Nanobody designs against a RelE/ParE family toxin

The target is a toxin of the RelE/ParE family, from a type II toxin-antitoxin system in Azospirillaceae, and the sequence used here may be a single domain of it. The site lies in the first half of the chain, where helical surfaces meet a short strand and hydrophobic side chains sit alongside polar and acidic ones.

Target sequence: MIRQLSFSPDALTEIENAQDWYESFSGNVGARFITAYEKLLTRIASHPQHFPILYSNIHRARIHGFPYFFLFRPTDHIIQILAFFHTSQDPARWHGPRFGSS

Starting nanobody (VHH) sequence: QVQLQESGGGLVQPGGSLRLSCAASGSFHIIIQLGWYRQDPGKGRELVALIQLAAPTEYAGSVKGRFTISRDNAKNTVYLEMSSLKPEDTAVYYCNAVKLTSREGREDFWGQGTQVTVSS

Here is the predicted structure of the unmutated complex.
Amino acid sequence: MIRQLSFSPDALTEIENAQDWYESFSGNVGARFITAYEKLLTRIASHPQHFPILYSNIHRARIHGFPYFFLFRPTDHIIQILAFFHTSQDPARWHGPRFGSS
Amino acid sequence: QVQLQESGGGLVQPGGSLRLSCAASGSFHIIIQLGWYRQDPGKGRELVALIQLAAPTEYAGSVKGRFTISRDNAKNTVYLEMSSLKPEDTAVYYCNAVKLTSREGREDFWGQGTQVTVSS
Repeated sequence: MIRQLSFSPDALTEIENAQDWYESFSGNVGARFITAYEKLLTRIASHPQHFPILYSNIHRARIHGFPYFFLFRPTDHIIQILAFFHTSQDPARWHGPRFGSS
Repeated sequence: QVQLQESGGGLVQPGGSLRLSCAASGSFHIIIQLGWYRQDPGKGRELVALIQLAAPTEYAGSVKGRFTISRDNAKNTVYLEMSSLKPEDTAVYYCNAVKLTSREGREDFWGQGTQVTVSS
């Protein structure tokens, strides 16, 4: 059974900003970016345990062909998409209240 | 804002084929559903075909094997390929998109509809 995805407002904002950037660069690159992250989200929903645990119950999933990754928390019924970060961003951002860590 | 515009409807003989297009304009962020619905006069809209984020594509039983939904992200367009058309496929066809945004959450968008008429 494929678990339903739930997006935090922060993750939605981060995806929106990245997509806007790629679309402003090129409409074709923007379309490839959308296709890439939708494929990854399908894999996350189907096989969340295929993605390495970063810490605790937080997993990291990198987009093929783009320098971005999701941070997500699978539960029994849903998968919480908590963040969408560029690989060059400060790792300190991988922690904080939205992740339930200090 | 997202705006949807359908095209490709018309009059066709039974057994014929049509391709409906739904062109989207505006900011096209996280799309969780893209679909085609149809409506007879005096009835509610019924699902015809649905593309879902991280879920299988769905078809109404009455159109399975005859209709195919697809999308082209580069053109921001959704298609419905209809073949082996029957008089009961006569309806107004509506394109629907559902997106998620950080500000508004879930938003539904509908096109104006395009008439498909299959004459017997």

Residues are numbered sequentially along each chain, not by an antibody scheme. All structures and binding effects here are model predictions, so experiments might show something different. Each design is made from and compared with the best one so far, called the template, which at first is the starting nanobody.

1. What does Ser102Arg do in CDR3? It is predicted to impair binding, so the template stays. Serine lies against the target's Leu12 and Thr13 and hydrogen-bonds to Thr13 and Glu16, with a backbone hydrogen bond to Glu16 as well. Arginine keeps the bond to Thr13 and reaches Pro9, but gives up the rest. Although a positive charge might seem a good match for Glu16, the long side chain probably cannot sit as close to the helix as serine does.

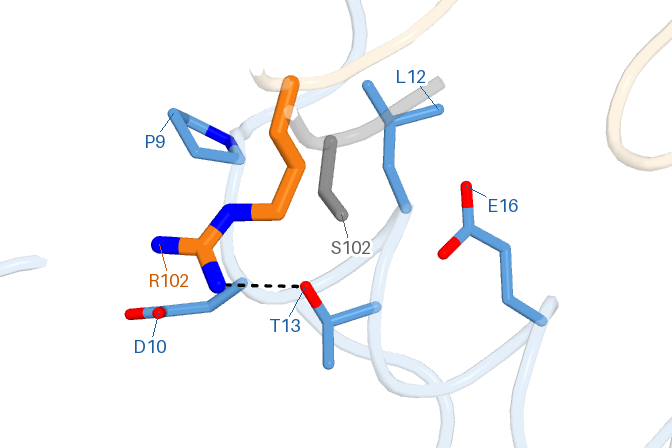
Ser102Arg is shown with the target's Pro9, Asp10, Leu12, Thr13 and Glu16, with the old side chain in gray, the new one in orange and target residues in blue. Each close-up shows one of several predicted models, with close polar atoms joined by dashes; the text goes by what most predictions agree on, which may be fewer bonds.

2. How does Ile31Leu in CDR1 fare together with Leu53Gly in CDR2? The pair makes a far poorer predicted binder and is dropped. In the template, Ile31 only grazes the target's Glu38, while Leu53 rests against Phe7, Glu38 and Leu41. The variant cannot be placed on the target with confidence. Glycine removes a well-connected hydrophobic side chain, which makes it the likelier cause, but the edits are not tested separately.

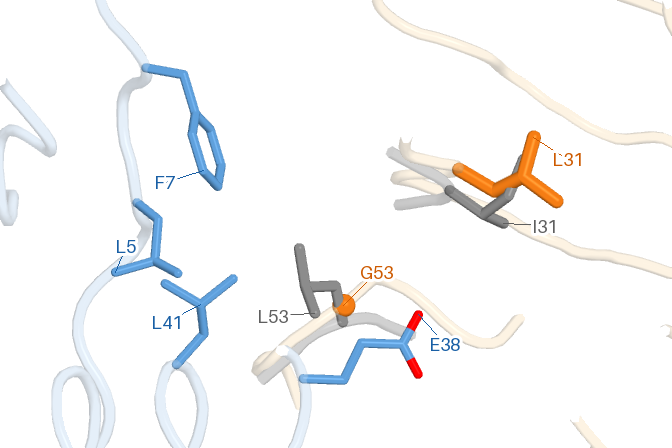
Leu53Gly and Ile31Leu are shown with the target's Leu5, Phe7, Glu38 and Leu41.

3. What follows from Leu100Arg in CDR3? The design is a poorer predicted binder and is set aside. Leucine touches both Phe7 and Leu12 of the target, whereas arginine touches only Phe7. The binder's Ile30 gains contact with Tyr37, but its Leu53 loses Phe7 and its Ser102 loses Thr13. A branched, nonpolar side chain seems to fill this greasy spot better than a long, charged one.

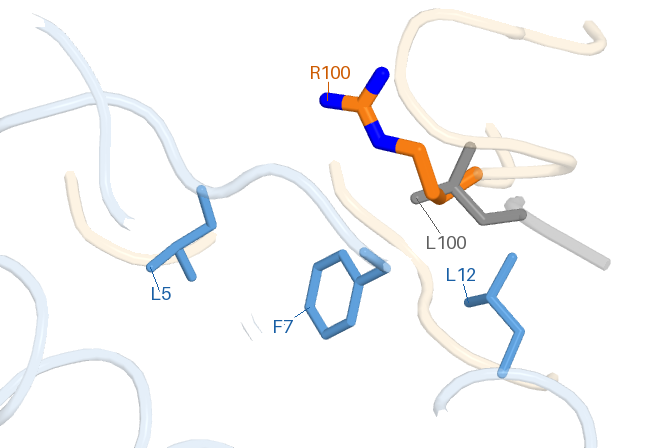
Leu100Arg is shown with the target's Leu5, Phe7 and Leu12.

4. What is the effect of Phe28Met in CDR1? Predicted binding is essentially unchanged, and Phe28 stays. Either residue makes a backbone hydrogen bond to the target's Gln19. That bond needs no particular side chain, which probably explains why the aromatic ring can go.

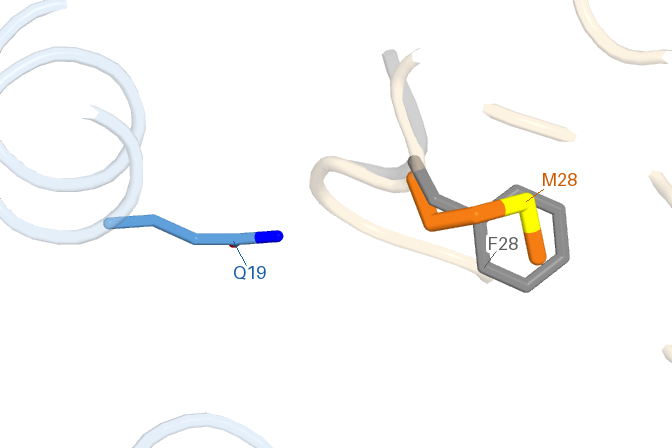
Phe28Met is shown with the target's Gln19.

5. What happens when Pro56Ile in CDR2 is combined with Leu100Asn in CDR3? Together they are predicted to impair binding severely, and neither is kept. In the template, Pro56 leans on the target's Ile2, and Leu100 on Phe7 and Leu12. No reliable bound arrangement emerges for the variant. Asparagine would bring a polar amide to a hydrophobic surface, and losing proline could loosen CDR2, so either edit or both may be responsible.

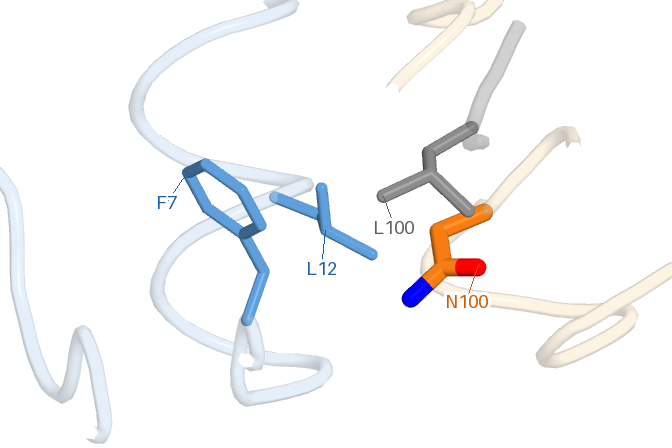
Leu100Asn is shown with the target's Phe7 and Leu12.

6. What does Ala55Val change in CDR2? It leaves predicted binding about the same and is not carried forward. Alanine has no lasting contact with the target, and valine just brushes Ile2. So light a touch at the edge of the site probably buries too little surface to matter.

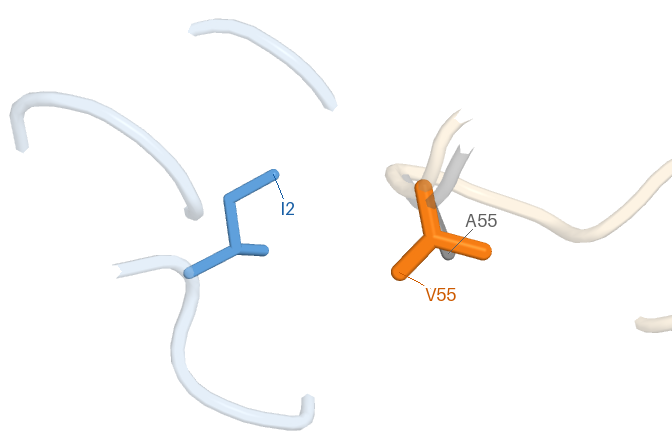
Ala55Val is shown with the target's Ile2.

7. How does Ile30Val in CDR1 compare? It is a comparable predicted binder, and the template keeps Ile30. Valine preserves isoleucine's contacts with the target's Leu12 and Ile15, while the binder's Ser102 picks up Pro9. Both side chains are branched and hydrophobic, and this spot appears to tolerate one carbon fewer.

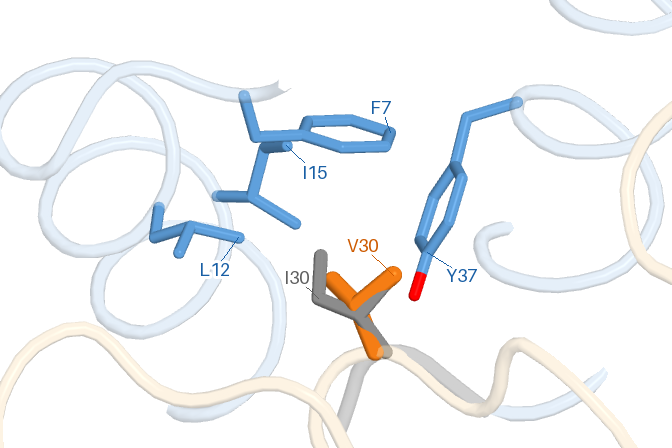
Ile30Val is shown with the target's Phe7, Leu12, Ile15 and Tyr37.

8. What comes of Ser27Ala in CDR1 alongside Leu53Gly in CDR2? Predicted binding is greatly impaired, and the template stands. Ser27 has only a glancing contact with the target's Asp20, in contrast to Leu53's seat on Phe7, Glu38 and Leu41. As in design 2, the binder's position becomes uncertain. The two designs share Leu53Gly, which strengthens the inference that the leucine is an anchor, though it never changes alone.

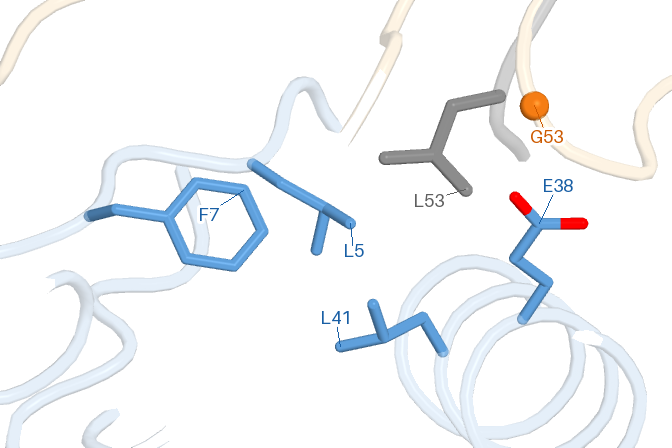
Leu53Gly is shown with the target's Leu5, Phe7, Glu38 and Leu41, with the variant laid onto the earlier design's pose.

9. What does His29Tyr do in CDR1? It is predicted to improve binding, and this design becomes the template. Histidine lies along the target's Glu16 and Gln19 and hydrogen-bonds to Asp20. Tyrosine keeps all of this, also rests against Asp20, and adds a backbone hydrogen bond to Tyr37. Next door, the binder's Ile30 trades Leu12 for Tyr37. The larger ring probably covers more of the helix while still offering a hydrogen-bond donor to the acidic Asp20.

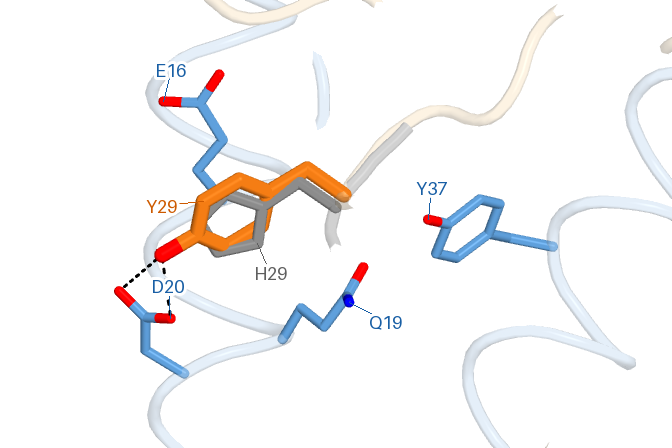
His29Tyr is shown with the target's Glu16, Gln19, Asp20 and Tyr37.

10. How do Leu53Gln in CDR2 and Leu100Tyr in CDR3 fare as a pair? They give a much poorer predicted binder and are discarded. In this template, Leu53 nestles against the target's Leu5, Phe7, Glu38 and Leu41, but glutamine only skims Leu5 and Leu41. Tyr100 keeps Phe7 and loses Leu12. Some contacts appear elsewhere, including a hydrogen bond from the binder's Ser27 to Glu23, while its Tyr29 and Ser102 lose their bonds to Tyr37 and Thr13, respectively. A polar amide and a bulky ring both seem to fit the hydrophobic patch less well than leucine, though their shares cannot be separated.

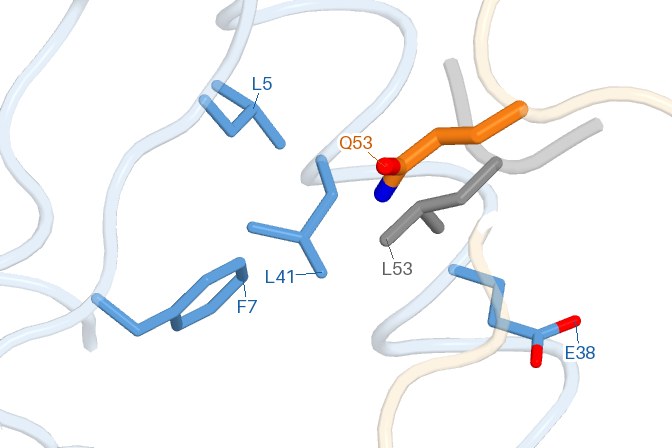
Leu53Gln is shown with the target's Leu5, Phe7, Glu38 and Leu41.

11. What is the result of Thr101Lys in CDR3? It is predicted to impair binding sharply, so Thr101 stays. Threonine and lysine alike make only faint contact with the target's Leu12 and Glu16, and the binder's Tyr29 loses touch with Gln19. These contacts do not explain so large a drop. One possibility is that threonine helps shape the loop between Leu100 and Ser102.

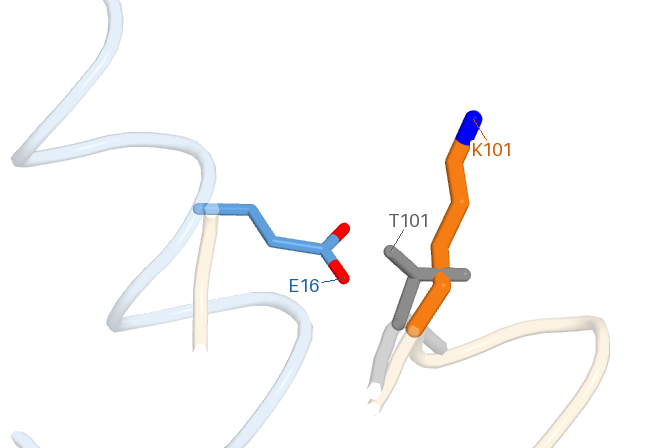
Thr101Lys is shown with the target's Glu16.

12. What happens in CDR3 with Leu100Ser and Ser102Asn? The design is a poorer predicted binder, and the template is unchanged. Ser100 retains the target's Phe7 but not Leu12. Asn102 touches Pro9 in place of serine's contacts with Leu12, Thr13 and Glu16. Among other shifts, the binder's Arg103 gains a backbone-to-backbone hydrogen bond with Phe7, its Leu53 loses Leu5 and Phe7, and its Tyr29 loses the bond to Tyr37. This suggests that CDR3 moves from the helix toward the strand, an unfavorable exchange that cannot be pinned on either edit.

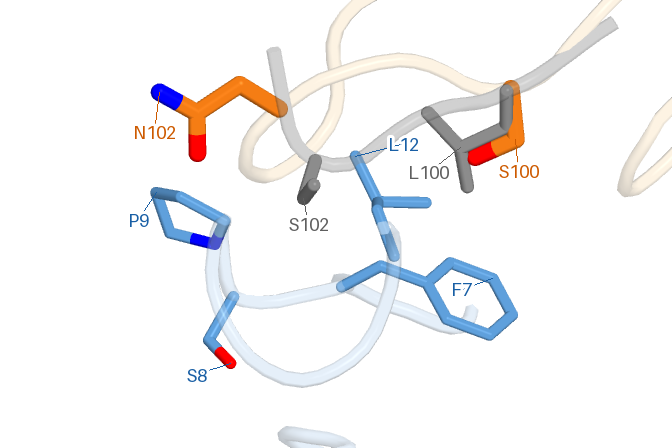
Ser102Asn and Leu100Ser are shown with the target's Phe7, Ser8, Pro9 and Leu12, with the old binder laid onto the new pose.

13. What do Gln33Ser in CDR1 and Gln52Lys in CDR2 do together? They make a better predicted binder, and both enter the template. Neither position has a persistent contact with the target before or after, so contacts do not account for the gain. The edits may influence how the loops present their neighbors, such as Leu53, but that is conjecture, and neither can be credited alone.

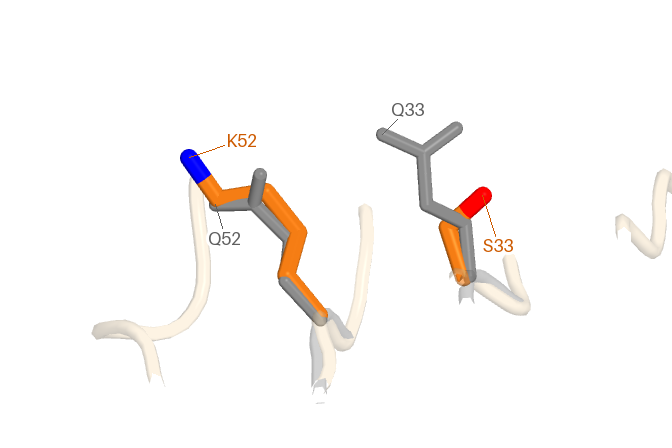
Gln33Ser and Gln52Lys are shown, with no target residue close enough to be drawn.

14. How does Phe28Leu in CDR1 turn out? Predicted binding holds roughly level, and the edit is left behind. In the current template Phe28 no longer makes a consistent contact with the target, and leucine makes none either. As with methionine in design 4, the choice among these hydrophobic side chains seems to matter little.

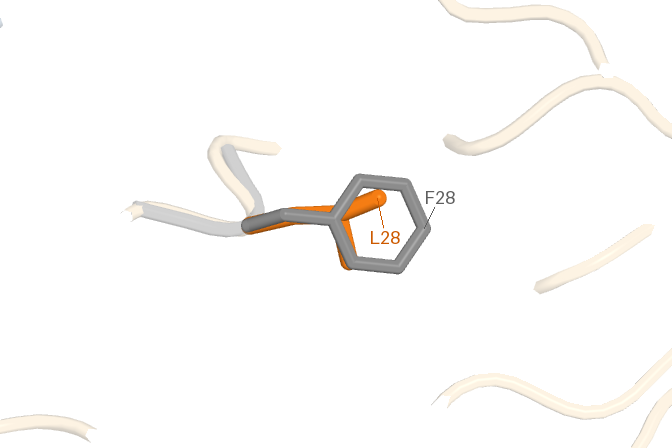
Phe28Leu is shown, with no target residue close enough to be drawn.

15. What does Glu107Gln change in CDR3? It has no clear effect on predicted binding, so Glu107 remains. Neither residue engages the target steadily, although the binder's Pro56 regains contact with Ile2. The negative charge is probably too far from the interface for its removal to count.

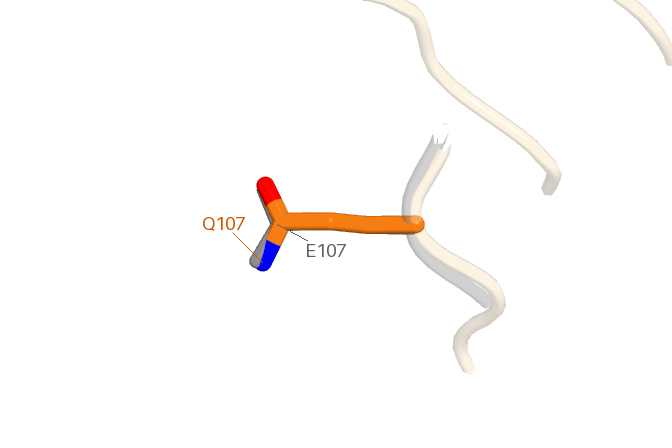
Glu107Gln is shown, with no target residue close enough to be drawn.

16. What follows from pairing Leu100Asn with Ser102His in CDR3? The pair is predicted to impair binding markedly and is not adopted. Asn100 keeps the target's Leu12 but loses Phe7. His102 reproduces most of serine's contacts, including hydrogen bonds to Thr13 and Glu16, but lacks the backbone bond to Glu16. Elsewhere the binder's Tyr29 loses its bond to Tyr37 and its framework Asn73 loses one to Thr35, despite gains such as Phe28's backbone bond to Gln19. Weaker hydrophobic packing and a less snug loop may both contribute.

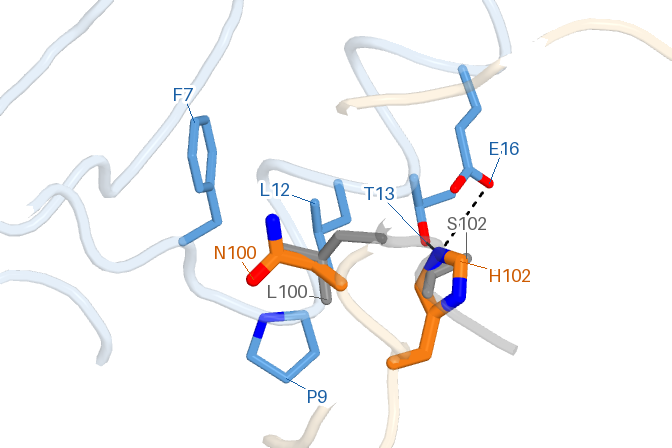
Ser102His and Leu100Asn are shown with the target's Phe7, Pro9, Leu12, Thr13 and Glu16.

The best design overall is design 13, which carries His29Tyr, Gln33Ser and Gln52Lys. It is a far better predicted binder than the starting nanobody, and its interface is modelled with confidence.

Final nanobody sequence: QVQLQESGGGLVQPGGSLRLSCAASGSFYIIISLGWYRQDPGKGRELVALIKLAAPTEYAGSVKGRFTISRDNAKNTVYLEMSSLKPEDTAVYYCNAVKLTSREGREDFWGQGTQVTVSS

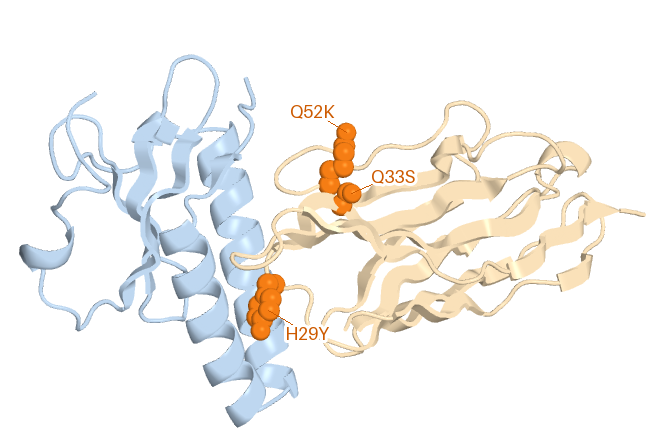
The whole final complex is shown with the target in pale blue, the binder in pale orange and the side chains that differ from the start as orange spheres.

What does this target want from a binder? The predictions favor branched hydrophobic side chains gathered around the target's Phe7. In the final design, the binder's Leu53 covers Leu5, Phe7 and Leu41, its Leu100 bridges Phe7 and Leu12, and its Ile30 meets Phe7, Ile15 and Tyr37, a position where valine serves about as well in the starting design.

Around that core, the predictions favor tyrosine at binder position 29, lying along the target's Glu16, Gln19 and Asp20, and a small serine at 102, hydrogen-bonded to Thr13 and Glu16. Every replacement tried at 102 loses the backbone bond to Glu16. The framework also takes part, with Arg71 forming a salt bridge to the target's Glu38 and Asn73 touching Ala31 and bonding to Thr35, though neither is edited here. Ser33 and Lys52 are favored as a pair without direct contact, and binder positions 28, 55 and 107 tolerate the edits tried.

The predictions argue against arginine at 100 or 102 and lysine at 101, even with the target's acidic Glu16 near this loop. They also disfavor glycine or glutamine at 53 and asparagine, serine or tyrosine at 100, though that evidence comes only from paired edits.